Mutating a nanobody against a gammaproteobacterial glutaredoxin

The surface this nanobody covers on its target, a glutaredoxin from Gammaproteobacteria, is the edge of a beta sheet and the helices beside it. Hydrophobic side chains run along the middle, with charged and polar ones at either end. All structures and binding outcomes here are computed predictions, and none comes from an experiment.

Target sequence: MIELKFFHRQGCHLCDEMWDELSTVDGLDKIVLLKVDIDRDSDLKAEYGLRIPCLEGPNGISLSEHYLDHSRLLSYLRDV

Starting nanobody: QVQLVESGGGLVQAGGSLRLSCAASGSISSYIDRGWYRQAPGKERELVAAIYPTSPADYADSVKGRFTISRDNAKNTVYLQMNSLKPEDTAVYYCNFDVEYIRSGRRRKEDYWGKGTPVTVSS

Predicted structure:
Amino acid sequence: MIELKFFHRQGCHLCDEMWDELSTVDGLDKIVLLKVDIDRDSDLKAEYGLRIPCLEGPNGISLSEHYLDHSRLLSYLRDV
Amino acid sequence: QVQLVESGGGLVQAGGSLRLSCAASGSISSYIDRGWYRQAPGKERELVAAIYPTSPADYADSVKGRFTISRDNAKNTVYLQMNSLKPEDTAVYYCNFDVEYIRSGRRRKEDYWGKGTPVTVSS
């Protein structure tokens, strides 16, 4: 099972939209998407505060920032 | 069904130390975050320390350098080592295990709280 991380913050409208879209993407049976609140950790705030909503792969590769990149995600899921 | 059981609280003199433990009974996901919160009488519950699967531990400013959070994943247990205790550390201490995730197109949230272990620090 491959782990992807979704970095977000409470009250972030774009974050809520991307999270909702991710729950409807076909082909997610190979992965788990972890929702990570960046405000719980000062290092996460420093790294992701201007990048949220941010979807990352297991080796730190960015798959989407601010808006869901459907084609990049689907291409990633095909190769794994 | 998961239950969290805290232990290790009690009465201690200022400058002393306590070690709190929180053990989970049941199966929990490996992605779950673990934290300690405290609530003094008449105050809101506040985060004390959190430990994450892939990030460094985080601490409230008031406890940095004095408290250390750690985990034993094989036992589903999280610890809080409390050193140099002060009367203002007096509170009921709660452990919390929390995560939200999507797996196989289904949204899931795991959020578990213990019943709390009281800590009293006398001057």
């Amino acid at each position: 099972m491959i782990e992807l991380k979704f970095f977000h913050r409470q009250g972030c409208h774009l974050c809520d939209e991307m999270w909702d879209e991710l729950s409807t993407v076909d082909g997610l049976d190979k992965i788990v998407l972890l929702k990570v609140d960046i405000d719980r950790d000062s290092d996460l705030k420093a790294e992701y505060g201007l990048r949220i909503p941010c979807l990352e792969g297991p080796n730190g590769i960015s798959l989407s920032e601010h808006y869901l990149d459907h084609s990049r995600l689907l291409s990633y899921l095909r190769d794994v | 069904q998961v239950q969290l059981v805290e232990s290790g609280g009690g009465l201690v003199q200022a400058g002393g130390s306590l070690r709190l433990s929180c053990a989970a009974s049941g199966s929990i996901s490996s992605y779950i975050d673990r934290g300690w919160y405290r609530q003094a009488p008449g105050k809101e519950r506040e985060l004390v320390a959190a430990i994450y699967p892939t990030s460094p531990a985080d601490y409230a400013d008031s406890v940095k350098g004095r408290f250390t959070i750690s985990r034993d994943n094989a036992k589903n247990t999280v610890y809080l080592q409390m050193n140099s205790l002060k009367p203002e550390d007096t509170a009921v201490y709660y452990c919390n295990f929390d995560v939200e995730y999507i797996r196989s197109g289904r949204r899931r949230k795991e959020d578990y709280w213990g019943k709390g272990t009281p800590v009293t620090v006398s001057s």

Residues are numbered sequentially along each chain, with no antibody numbering scheme. In the starting model, the binder's CDR3 lies along a target strand, where its E100 and I102 make backbone hydrogen bonds with target K35 and L33, respectively. CDR1 and CDR2 reach the neighbouring sheet and the loop carrying target R40. Each variant is made from, and compared with, the best design so far, which I call the incumbent.

1. With T54S in place, the target is predicted to be engaged worse than by the incumbent. Binder T54, in CDR2, rests against target K5 and hydrogen bonds to it. Serine keeps the hydroxyl, yet the variant has no reliable bound position. Threonine's methyl may supply packing or help orient that hydroxyl. The starting design stays.

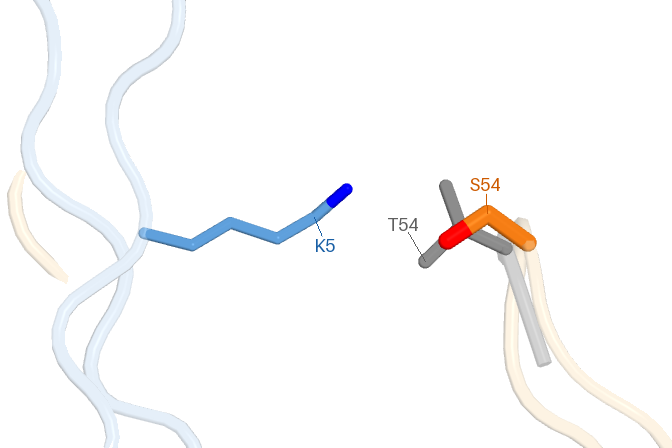
T54S is overlaid on the earlier pose, with the old side chain gray, the new one orange and target K5 blue. Only one of the repeated predictions is pictured each time, with dashes for its possible hydrogen bonds; only those that persist from model to model count as bonds in the text.

2. Note on S55Y: predicted binding goes down. This CDR2 serine only grazes target D41 and L44, and with tyrosine the binder's placement becomes uncertain. A light contact need not mean spare room, and the ring may be too bulky here. Serine is kept.

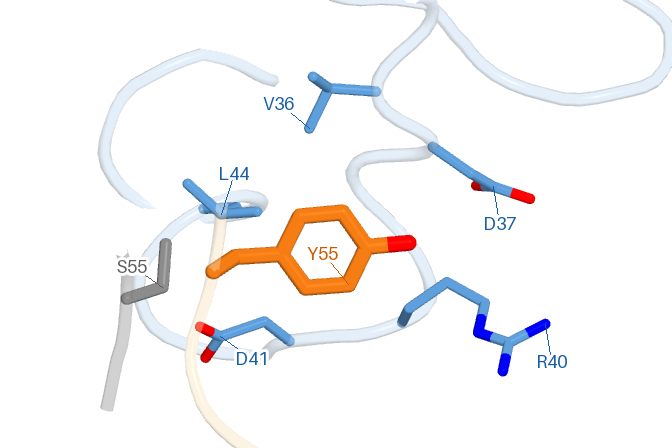
S55Y is shown with target V36, D37, R40, D41 and L44.

3. With S104R installed, the nanobody is expected to be a roughly equivalent binder. Serine and arginine at this CDR3 position both just brush target L28, D29 and I31. The added positive charge forms no salt bridge with D29, which suggests a peripheral position facing mostly solvent. The mutation is not carried forward.

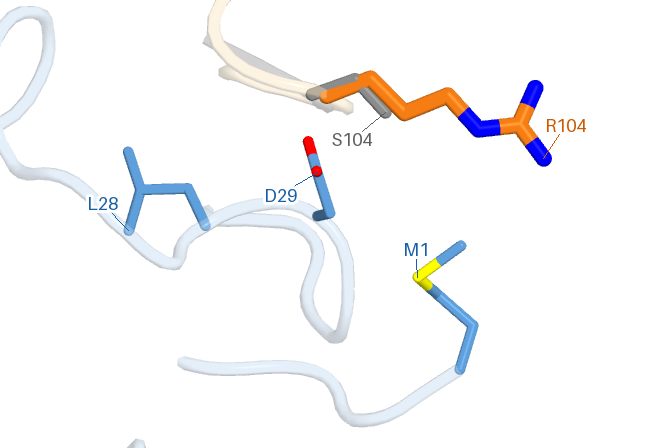
S104R is shown with target M1, L28 and D29.

4. The G105Y variant is predicted to bind the target worse. Binder G105, in CDR3, makes glancing contact with target S23, while the tyrosine version gives no convincing complex. Glycine permits backbone angles that other residues disfavour, so the cause could be loop strain or simple crowding. Glycine stays.

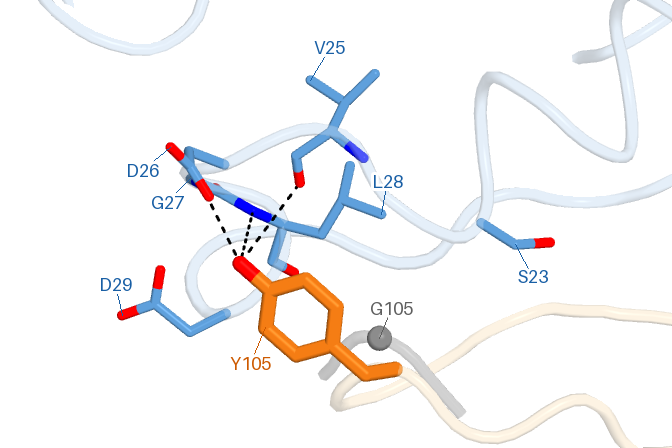
G105Y appears beside target S23 and the stretch from V25 to D29.

5. The binder receives D58N, and the computed outcome for binding is a decline. Binder D58, in CDR2, sits near target D41, so a neutral amide might be expected to relieve repulsion between the two acids. Instead, the variant cannot be placed with confidence. The contacts do not explain this, and D58 remains.

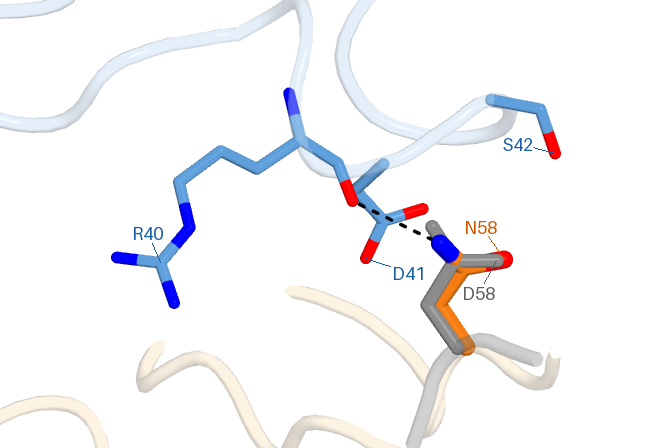
D58N is drawn with target R40, D41 and S42.

6. For the D33Q variant, predicted affinity falls relative to the incumbent. Binder D33, in CDR1, forms a salt bridge with target R40. Glutamine is longer and uncharged, and leaves no well-defined binding mode. The charge pair probably helps anchor this end of the interface, and the aspartate is retained.

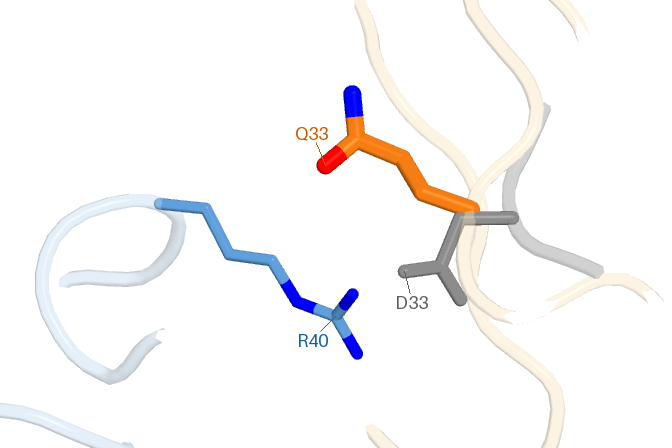
D33Q is laid onto the earlier pose beside target R40.

7. With Y31A in place, the modelled binder engages the target worse than the incumbent does. This CDR1 tyrosine lies across target E3, V32 and L34 on the sheet. The alanine variant has no dependable pose, plausibly because a methyl group cannot cover the surface that the ring does. It is dropped.

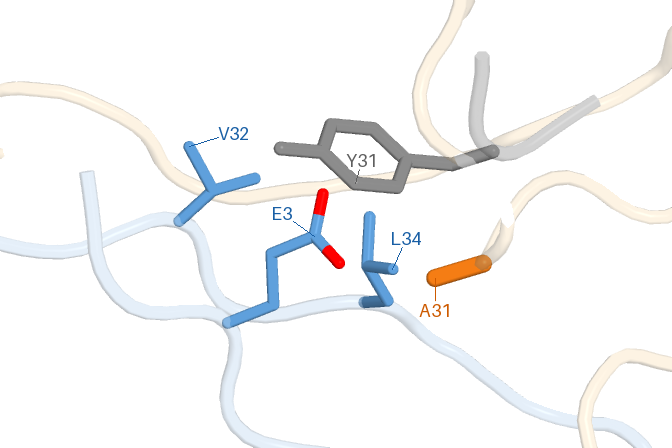
Y31A is shown with target E3, V32 and L34.

8. Note on Y101L: computed binding goes down. Binder Y101 sits in the strand-pairing stretch of CDR3, with its ring against target V32 and L34. Leucine is chemically compatible with both, but the complex becomes uncertain. Hydrophobic character alone seems insufficient here, and the incumbent stands.

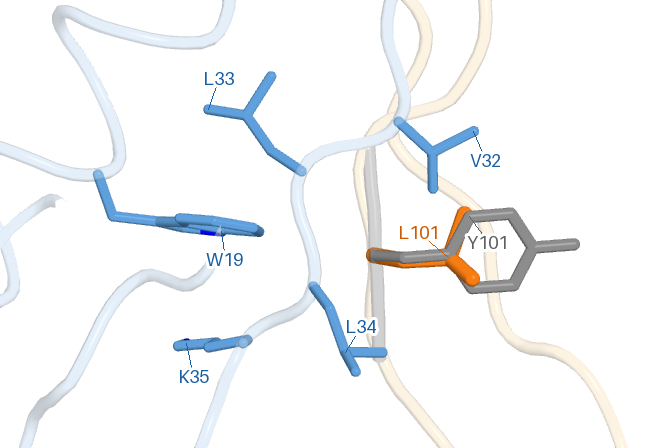
Y101L appears with target W19 and V32 through K35.

9. With Y52K installed, the nanobody is predicted to be an inferior binder. Binder Y52, in CDR2, leans against target R40, and aromatic rings generally make good partners for arginine. Lysine removes the ring and brings a like charge, either of which could explain why no clear pose emerges. Tyrosine stays.

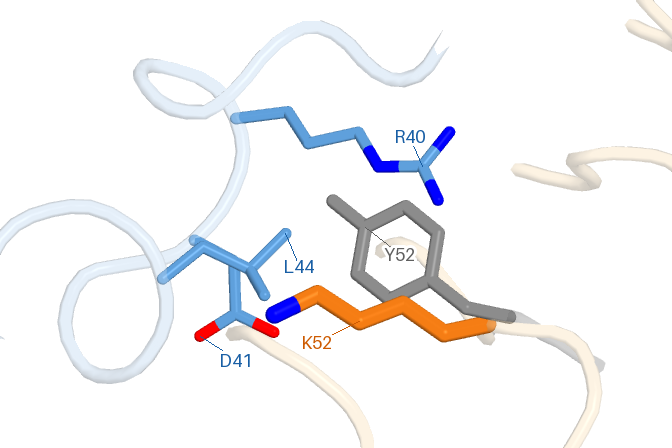
Y52K is overlaid on the earlier pose with target R40, D41 and L44.

10. The Y31M variant is expected to bind the target worse. Methionine offers more nonpolar surface than alanine to replace the tyrosine's contacts with target E3, V32 and L34, but it too leaves the placement in doubt. Together, the two results suggest that the ring's breadth or rigidity matters. The incumbent is unchanged.

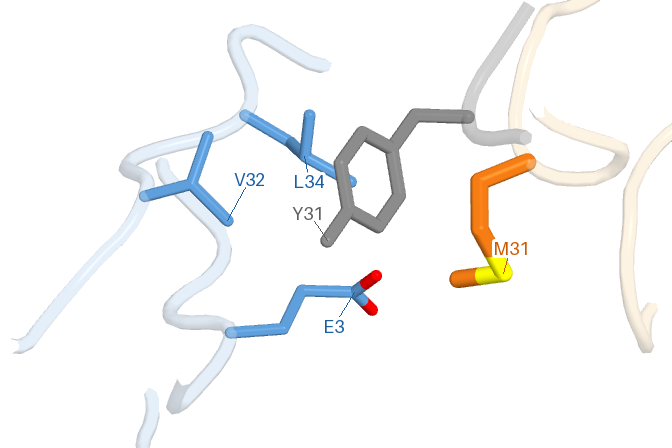
Y31M is laid onto the earlier pose with target E3, V32 and L34.

11. The binder is given Y52V, and the predicted outcome is a decline in binding. The ring that meets target R40 is gone, and no trustworthy complex results. Since valine is neutral, repulsion cannot be the whole story at this position, and loss of the ring is the likelier common cause. The variant is discarded.

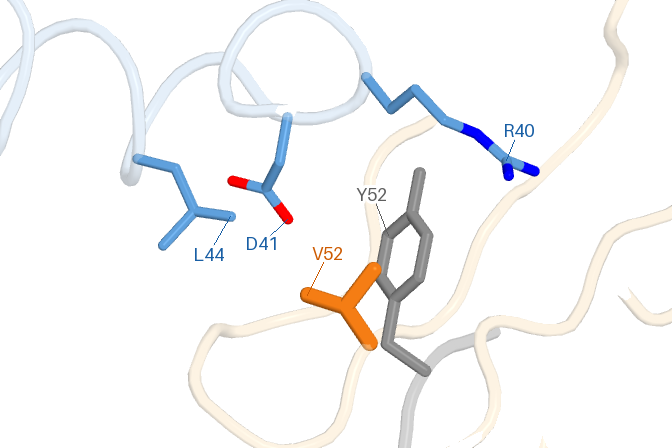
Y52V is drawn with target R40, D41 and L44.

12. For the R107P variant, computed affinity falls below the incumbent's. Binder R107, in CDR3, makes a salt bridge with target D20 and a hydrogen bond to S23 on the same helix. Proline's side chain can do neither and may also distort the loop. The variant lacks a reliable pose and is set aside.

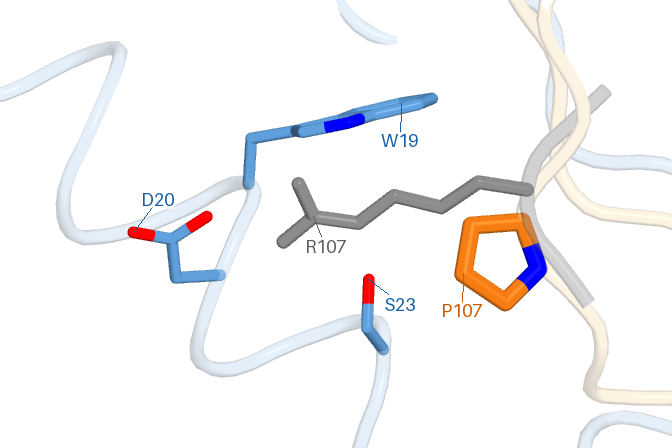
R107P is shown with target W19, D20 and S23.

13. With Y52D in place, predicted engagement of the target is worse than the incumbent's. Aspartate could in principle pair with target R40, but the bound arrangement is again unresolved. Positive, nonpolar and negative replacements all fare worse, which suggests that R40, already paired with binder D33, is better served by a ring here. Y52 is kept.

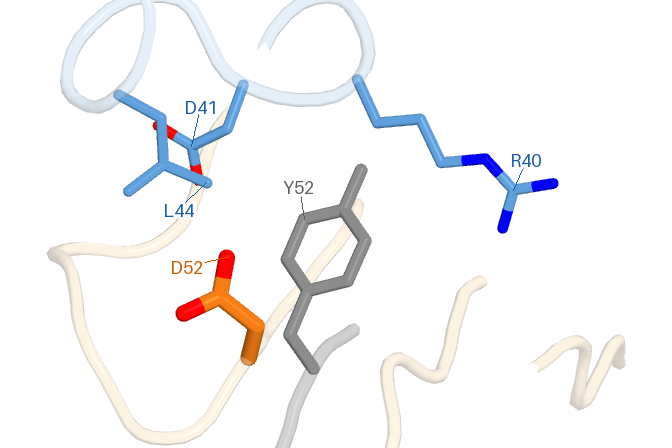
Y52D appears with target R40, D41 and L44.

14. Note on S55R: modelled binding goes down. The binder's serine lightly touches target D41 and L44, and although arginine would complement the acid, no settled pose is found. As with tyrosine, a large side chain may simply not fit this part of CDR2. Serine remains.

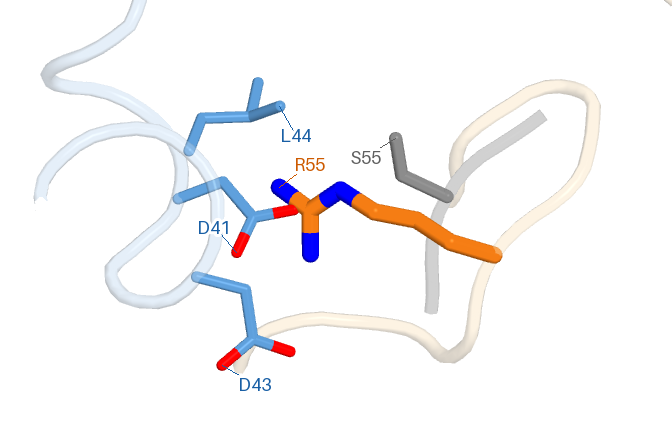
S55R is overlaid on the earlier pose with target D41, D43 and L44.

15. With Y101F installed, the nanobody is expected to prove an inferior binder. Phenylalanine retains the ring that meets target V32 and L34 and lacks only the hydroxyl, yet the pose becomes unreliable. That hydroxyl has no evident hydrogen-bond partner on the target, so the contacts leave the loss unexplained. The incumbent holds.

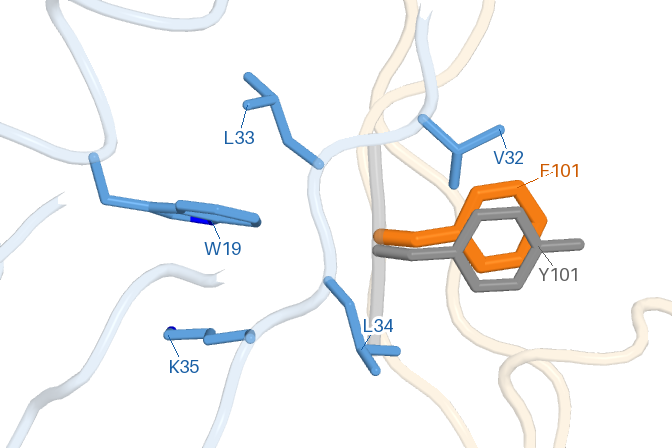
Y101F is drawn with target W19 and V32 through K35.

16. The R107K variant is predicted to bind the target better. Lysine preserves the salt bridge to target D20, and in place of arginine's hydrogen bond to S23 it lies against both W19 and S23. Taken with the proline result, this suggests that the helix favours a positive charge on a flexible chain, with the slimmer lysine fitting more snugly. This variant becomes the incumbent.

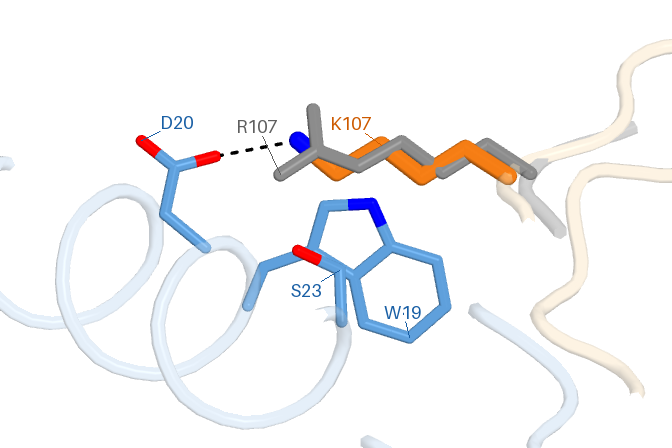
R107K is shown with target W19, D20 and S23.

17. The mutation Y31G is added, and the computed outcome for binding is a large decline. In the incumbent, binder Y31 covers target V32 and L34. Glycine removes the side chain altogether, may loosen CDR1, and gives no credible complex. This agrees with the alanine and methionine results in pointing to a need for the ring. The design with R107K alone stays.

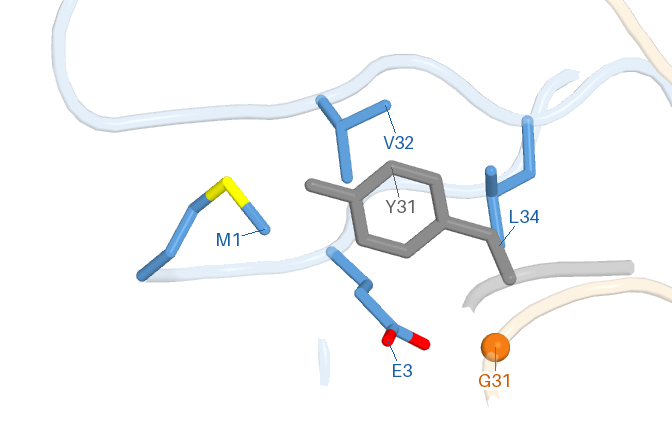
Y31G is laid onto the earlier pose with target M1, E3, V32 and L34.

18. For the Y101W variant, predicted affinity rises relative to the incumbent. Tryptophan contacts target V32 and L34 just as tyrosine does, but the binder shifts on the target. Binder Y31 leaves those two residues for target K5 and F7, binder S29 gains a hydrogen bond to target E3, and binder D58 is no longer close to target D41. The gain may therefore come from the larger ring reseating the interface. Tryptophan and tyrosine also both carry a polar group that leucine and phenylalanine lack, though no contact shows a role for it. Y101W joins R107K in the incumbent.

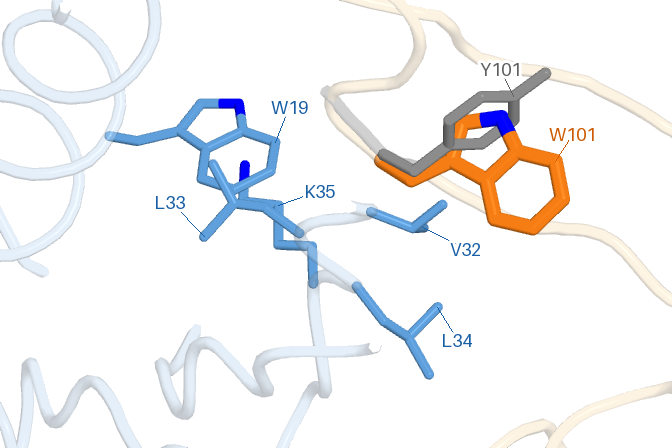
Y101W appears with target W19 and V32 through K35.

19. With P56N in place, the target is predicted to be engaged better than by the incumbent. The CDR2 proline has no consistent target contact, whereas asparagine hydrogen bonds to target D41 and S42. Its neighbours adjust too: binder Y52 and T54 settle against target D41, and binder P53 against target L44. In exchange, binder S55 loses its hydrogen bonds to D41, and binder Y31 its contact with L44. A small amide suits this polar patch, and removing proline may also free the loop to fit it. The mutation is kept.

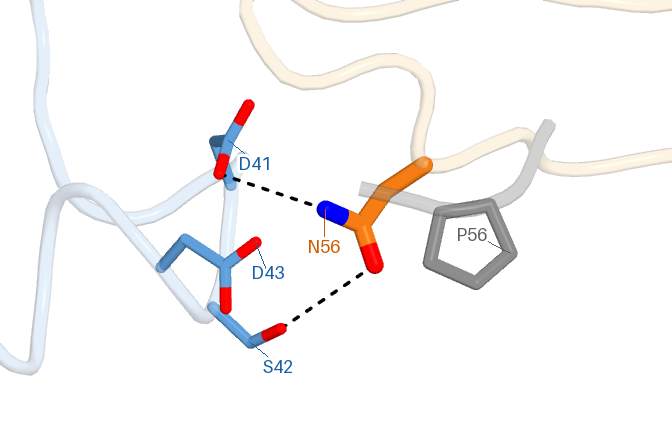
P56N is drawn with target D41, S42 and D43.

The best design overall is P56N/Y101W/R107K. It is predicted to bind far better than the starting nanobody, and its interface is modelled with confidence.

Final sequence: QVQLVESGGGLVQAGGSLRLSCAASGSISSYIDRGWYRQAPGKERELVAAIYPTSNADYADSVKGRFTISRDNAKNTVYLQMNSLKPEDTAVYYCNFDVEWIRSGRKRKEDYWGKGTPVTVSS

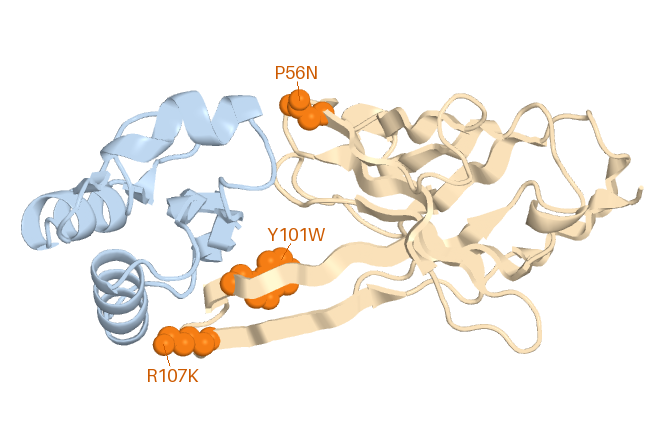
The whole final complex shows the target in pale blue and the binder in pale orange, with the P56N/Y101W/R107K side chains as orange spheres.

What the predictions favour against this target is a CDR3 paired with the edge of the sheet. Binder E100 and I102 supply the backbone hydrogen bonds. E100 also forms a salt bridge with target K35 and a hydrogen bond to W19, while I102 nestles among target W19, L22, S23 and L33. Neither is mutated here, so the case for an acid and a hydrophobe at these positions rests on the model alone. Between them, binder position 101 does best with tryptophan over target V32 and L34. Position 107 does best with lysine, which combines packing along the helix with a salt bridge to target D20.

In the other loops, the predictions favour tyrosine at binder position 31 to cover the sheet, and aspartate at 33 with tyrosine at 52 to hold target R40. Around target D41 to L44, they favour compact polar residues in the binder: threonine at 54, serine at 55 and asparagine at 56.

They argue against bulk at binder positions 55 and 105, proline at 107, nonaromatic replacements at 31, 52 and 101, and swapping the acids at 33 and 58 for amides. Conservative mutations also deserve caution, since dropping just the methyl at 54 or the hydroxyl at 101 lowers the starting design's predicted binding.